User: What is this starting design, and how does it sit on its target, a cyclic nucleotide-binding domain-containing protein?

Target: MDINDIIDSIYKLPDASKEALLSDAPEVAYPKGFHLFRANHKNSKFYLMKKGMLHAYTYQSDKKVTFWFGKEGDAIFPLQTLHDNRAGYENIELLEDSVLYELSVDKLHNLYLEDIHIANWGRKFSERECIKSEKLFISRQFKTSLERYQELISEYPDILQRVPLGIIASYLGISQVNLSRIRAKIR

Starting binder: SKKDKEQRQFLLEMLDHYARRLRKLGYPKTADRFEKYAKKNPEDAQTLYHLVRIAAFSLLISAS

This is the structural model for those sequences.
Amino acid sequence: MDINDIIDSIYKLPDASKEALLSDAPEVAYPKGFHLFRANHKNSKFYLMKKGMLHAYTYQSDKKVTFWFGKEGDAIFPLQTLHDNRAGYENIELLEDSVLYELSVDKLHNLYLEDIHIANWGRKFSERECIKSEKLFISRQFKTSLERYQELISEYPDILQRVPLGIIASYLGISQVNLSRIRAKIR
Amino acid sequence: SKKDKEQRQFLLEMLDHYARRLRKLGYPKTADRFEKYAKKNPEDAQTLYHLVRIAAFSLLISAS
């Protein structure tokens, strides 16, 4: 997904504003297993996913517990650093070789002060991410593992070819054996 | 386990922190919602994680 399409999917910017946002947004490539963010680290960059897949996780008893997935078109922000200048509590790890656009958090903050269109872009992004997080919260609270699996496949139609079953099972909060049973129920 | 309780306590503290900041910004109904969830002390770490993200983005949206 091209950087112009990613930006426009959040909020359409006037050309001058878009050029200012993109003026120092290098394309970077990282291998599978690379961490964009690590728990207990401050992060000065944010990312737009051009091609690839990632997950947010933490460790519980030496096992990774996955909280959410990211794919092409997603923006990946270091929330605790952005919000409080604090280290975060999550790891962001690439699940495949990926290509991203890399942008400065400090530059974005300065652009928010100088350009109301970019400030609106940031607010629309935050609204979108808030809605996604609400959907995941509601899904976790009120839906069965089967329903949550169906939602996951609907949002990520190719996830079974891209993500190991153990990571999907971790996200659903079930064993890999139970995941196999759920998959058998869905032709 | 002790580590799971420590992680949960951290997330509860962050949720309460963001709720207090939302109240100071003039969003008392939103702050009330997050304070209620903090008091319920949800045991599920994934649930708490998503609540903390919702609170953080709510504060970003509300701050200029």

Expert: It is a 64-residue helical minibinder. Helix 3 lies along the target's Phe67, Trp68, Leu79 and the helix running from Ser126 to Gln141. Helix 1 reaches the target's His83, Asp84 and Tyr89. Every structure and outcome here is computed, not measured. Mutations are always in the binder, and the contact partners I name are the target's.

User: How does p.Leu11Val + p.Ile61Lys fare? Leu11 rests against Tyr89, and Ile61 against Ser126 and Glu127.

Expert: It ranks far lower than the start. Val11 has no stable contact and Lys61 keeps only Glu127, so lost nonpolar packing at either site may be responsible.

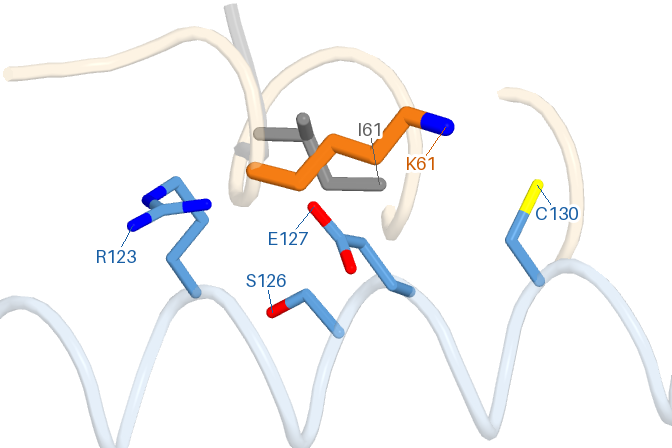
The p.Ile61Lys site near Ser126 and Glu127, with the old side chain gray, the new one orange and target residues blue. Throughout, dashed lines are the polar contacts of just the one model drawn; a bond that most other predictions lack is treated as absent in the text.

User: What about p.Ala45Ile, in helix 3? The alanine only grazes Gln60 and Phe67.

Expert: Predicted affinity increases, making this the best design so far. Ile45 meets Gln60 and Val65, probably filling space that a methyl group leaves empty.

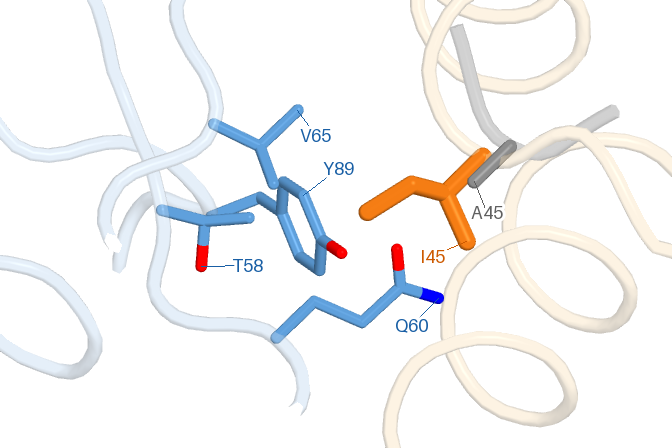
The p.Ala45Ile site beside Gln60 and Val65.

User: Next is p.Lys40Gln + p.Thr47Ile. Lys40, in helix 2, has no lasting partner, while Thr47 touches Phe137.

Expert: The candidate ranks higher, and both mutations carry forward. Gln40 just brushes Gln141, while Ile47 spans Phe137, Arg140 and Gln141. Broader nonpolar coverage is a plausible reason, though neither change is tested alone.

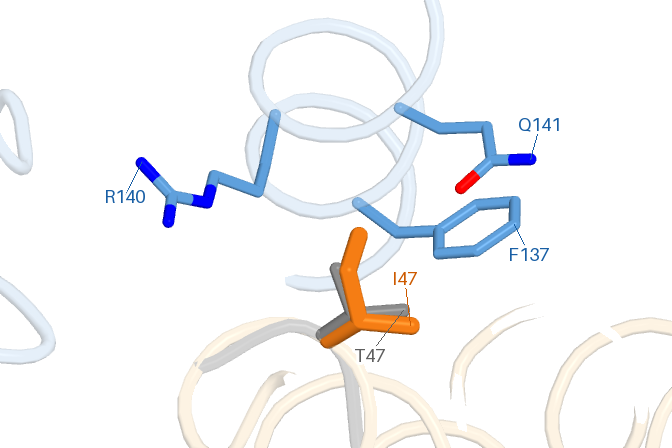
The p.Thr47Ile site with Phe137, Arg140 and Gln141.

User: And p.Gln46Ile + p.His50Asn? Gln46 lies against Val65, Phe67 and Arg140, hydrogen-bonding to Arg140 and the Thr66 and Tyr171 backbone. His50 contacts Phe67, Leu136 and Phe137.

Expert: This ranks far worse. Ile46 keeps the packing but cannot make those hydrogen bonds, and the smaller Asn50 reaches only Phe137. Both losses could matter.

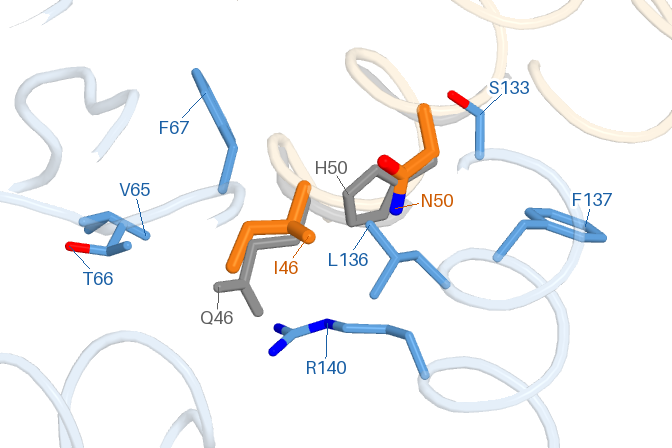
The p.Gln46Ile + p.His50Asn sites around Thr66, Phe67 and Phe137.

User: What does p.Leu11Glu + p.Glu43Tyr do? Leu11 leans on Tyr89, and the loop residue Glu43 skims Gln60.

Expert: Predicted affinity decreases. Glu11 still meets Tyr89, but a charged group may suit that ring less than leucine does. Tyr43 finds no steady partner.

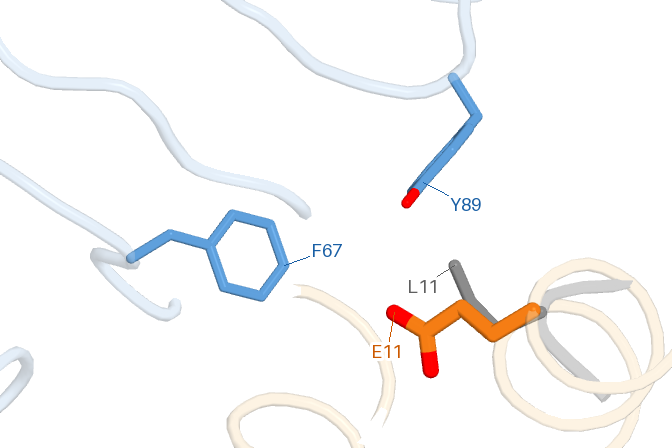
The p.Leu11Glu site near Phe67 and Tyr89.

User: Consider p.Ile45Phe + p.Ile47Leu. Ile45 now touches Gln60 and Phe67, and Ile47 covers Phe137, Arg140 and Gln141.

Expert: It ranks lower, so both isoleucines stay. Leu47 keeps the same partners and Phe45 adds Thr58, but the binder's Gln46 loses its bond to the Tyr171 backbone. The bulkier ring may disturb its neighbor.

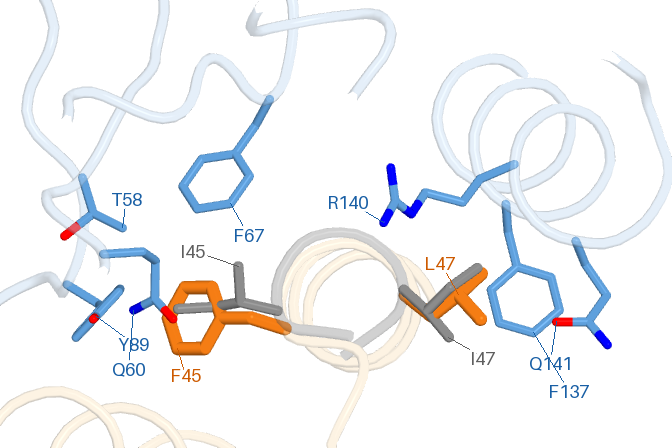
The p.Ile45Phe + p.Ile47Leu sites with Thr58, Phe67 and Phe137.

User: How about p.Phe57Leu? This helix 3 ring sits among Leu79, Ser126, Glu129 and Cys130.

Expert: The ranking is essentially unchanged, and the mutation is not adopted here. Leucine reaches the same residues, suggesting that the site does not require an aromatic ring.

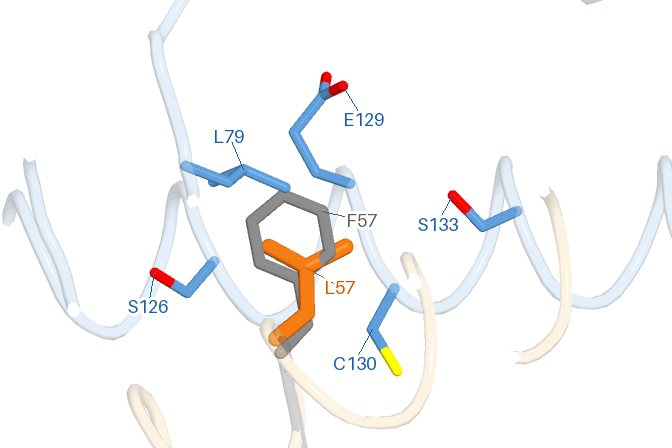
The p.Phe57Leu site between Leu79 and Cys130.

User: And p.Phe10Lys + p.Phe57Leu together? Phe10, in helix 1, contacts Tyr89.

Expert: This ranks better and becomes the best design so far. Lys10 lightly touches Asn40 and Tyr89, and Leu57 retains the phenylalanine's partners. Since p.Phe57Leu alone is neutral, the gain seems to come from Lys10 or the combination, though the contacts do not explain it.

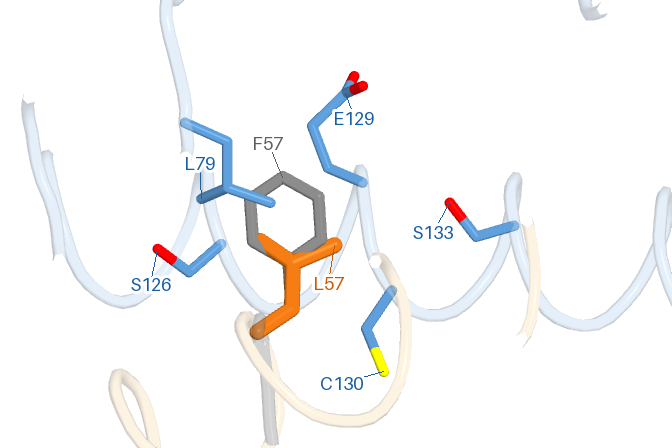
The p.Phe57Leu site with Leu79, Ser126 and Glu129.

User: What happens with p.Gln46Arg, at the glutamine that bonds to Thr66, Tyr171 and Arg140?

Expert: Predicted affinity decreases. Arg46 trades those bonds for one to the Ser170 backbone and brings positive charge close to Arg140. Lost bonds and repulsion probably both contribute.

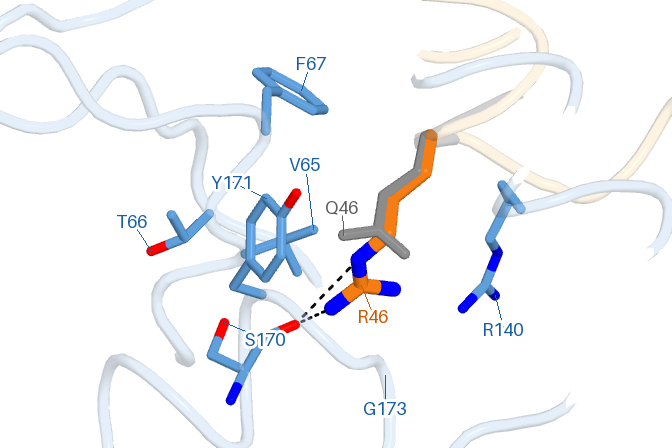
The p.Gln46Arg site near Arg140, Ser170 and Tyr171.

User: And p.Leu60Glu? Leu60, near the end of helix 3, rests against His83.

Expert: It ranks far lower. The complex cannot be modelled with confidence, so its contacts are unknown. A carboxylate may be costly to bury where leucine sat.

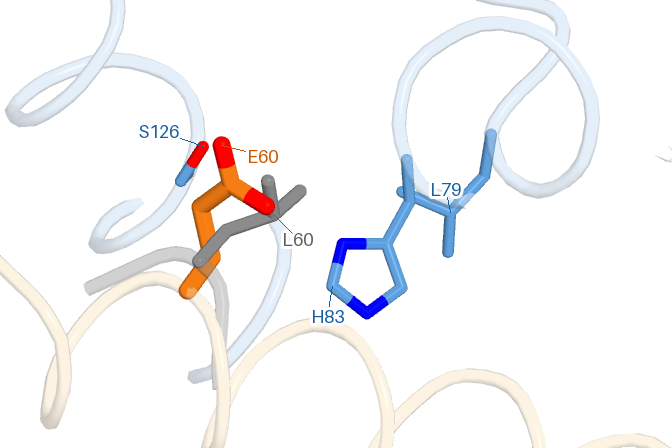
The p.Leu60Glu variant overlaid on the earlier design's pose, near Leu79 and His83.

User: Take p.Asn41His + p.Tyr49Phe. Asn41, in a loop, hydrogen-bonds to Gln141. Tyr49 contacts Phe67, Trp68 and Glu90, with a hydrogen bond to Trp68.

Expert: The pair ranks worse. His41 preserves its bond, whereas Phe49 leaves Trp68 and Glu90 to touch Thr58, Phe67 and Tyr89. The missing hydroxyl is the likelier cause.

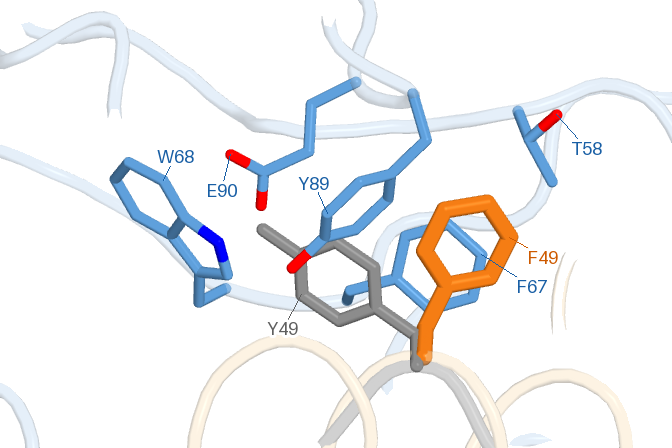
The p.Tyr49Phe site with Phe67, Trp68 and Glu90.

User: What of p.Asp44Leu + p.Leu57Val? The loop's Asp44 forms a salt bridge with Arg140, and Leu57 occupies the site between Leu79 and Cys130.

Expert: It ranks far worse, with no reliable binding arrangement predicted. Leucine cannot form the salt bridge, and valine is shorter and less suited to helices, but their effects cannot be separated.

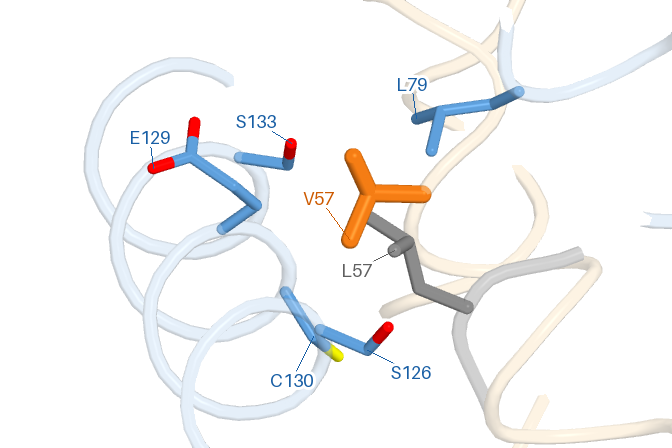
The p.Leu57Val site near Leu79, Glu129 and Cys130.

User: How does p.Ile45Tyr + p.Leu51Phe compare? Ile45 meets Gln60 and Phe67, and Leu51 meets Phe137.

Expert: Predicted affinity decreases sharply. The original partners remain and Tyr45 adds Thr58, while several helix 1 contacts vanish. As with Phe45, a ring may be too bulky here, although Phe51 could share the blame.

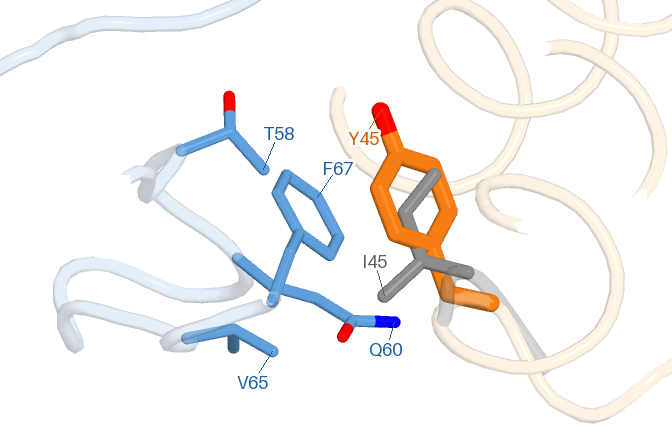
The p.Ile45Tyr site with Thr58, Gln60 and Phe67.

User: Next comes p.Asp4Met + p.Gln46Asn. Asp4, early in helix 1, touches Gln60 and hydrogen-bonds to Ser61. Gln46 still bonds to Thr66, Tyr171 and Arg140.

Expert: This candidate ranks far lower. Met4 keeps only Gln60, and Asn46 touches Phe67 and Arg140 without hydrogen bonding. Its amide is probably too short to reach, though losing the Ser61 bonds may also count.

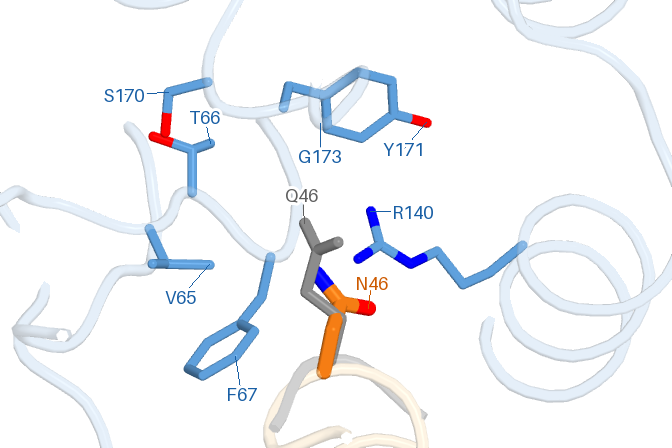
The p.Gln46Asn site near Thr66, Arg140 and Tyr171.

User: And p.His50Tyr + p.Ala56Leu? His50 lies against Phe67, Leu136 and Phe137, and Ala56 against Leu79.

Expert: It ranks higher, giving a new best design so far. Tyr50 keeps those partners, adds Arg140 and hydrogen-bonds to the Phe67 backbone. Leu56 extends from Leu79 to Gln80 and His83. Either larger side chain may help by filling spare room.

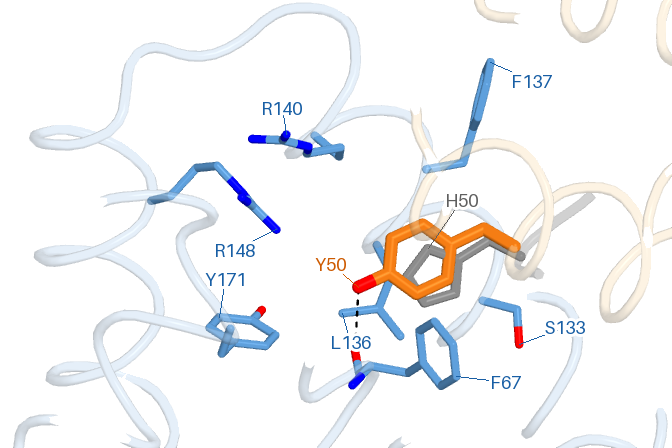
The p.His50Tyr site among Phe67, Leu136, Phe137 and Arg140.

User: What about p.Asp44Asn + p.Leu60Ile? Asp44 pairs with Arg140, and Leu60 now contacts Leu79 and His83.

Expert: The ranking holds about level, so the best design so far stands. Asn44 only brushes Arg140, and Ile60 keeps His83. The salt bridge therefore looks dispensable, at least in this pairing, and another nonpolar residue seems acceptable at position 60.

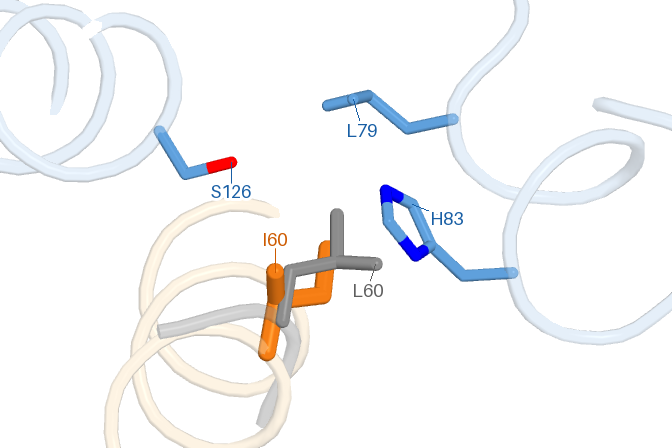
The p.Leu60Ile site near Leu79 and His83.

User: How does p.Tyr50Gln + p.Leu51Ala do? Tyr50 bridges Phe67 and the target helix bearing Phe137, which Leu51 also touches.

Expert: It ranks far worse. Gln50 keeps the backbone bond and adds one to Ser133, but stops packing against Phe67 and Arg140. Ala51 still reaches Phe137 with less surface. Hydrogen bonds apparently cannot make up for the lost bulk.

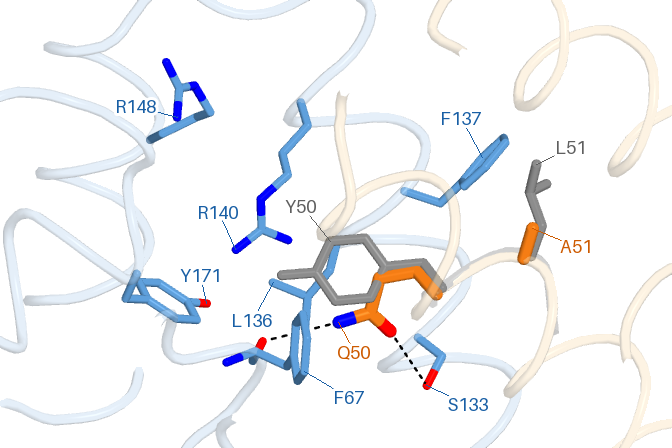
The p.Tyr50Gln + p.Leu51Ala sites with Phe67, Ser133 and Phe137.

User: Which design is best overall?

Expert: It carries p.Phe10Lys + p.Lys40Gln + p.Ala45Ile + p.Thr47Ile + p.His50Tyr + p.Ala56Leu + p.Phe57Leu. It ranks far higher than the start, with a confidently predicted interface.

Final binder: SKKDKEQRQKLLEMLDHYARRLRKLGYPKTADRFEKYAKQNPEDIQILYYLVRIALLSLLISAS

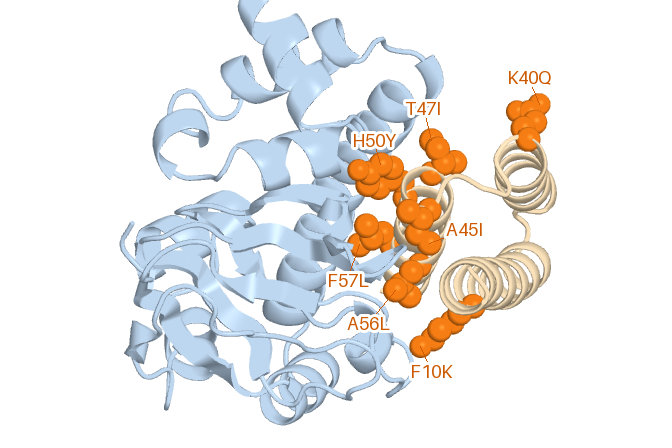
The final complex, with the target pale blue, the binder pale orange and side chains changed from the start as orange spheres.

User: So what does this target want from a binder?

Expert: The predictions favor an interface carried by helix 3. Position 46 suits glutamine, a neutral amide long enough to reach the target backbone at Thr66 and Tyr171. Tyrosines suit positions 49 and 50, combining packing with hydrogen bonds to Trp68 and the Phe67 backbone.

Around these, they favor aliphatic side chains: isoleucine at 45 by Gln60, Ile47 and Leu51 over Phe137, leucines at 56, 57 and 60 around Leu79, and Ile61 by Glu127. Phenylalanine also serves at 57. In helix 1, Leu11 suits Tyr89 and position 10 accepts lysine.

They disfavor arginine at 46 and glutamate at 60. With less certainty, because those mutations come in pairs, they also argue against rings at 45, removing the hydroxyl at 49, shrinking positions 46, 50, 51 or 57, and placing charge at 11 or 61.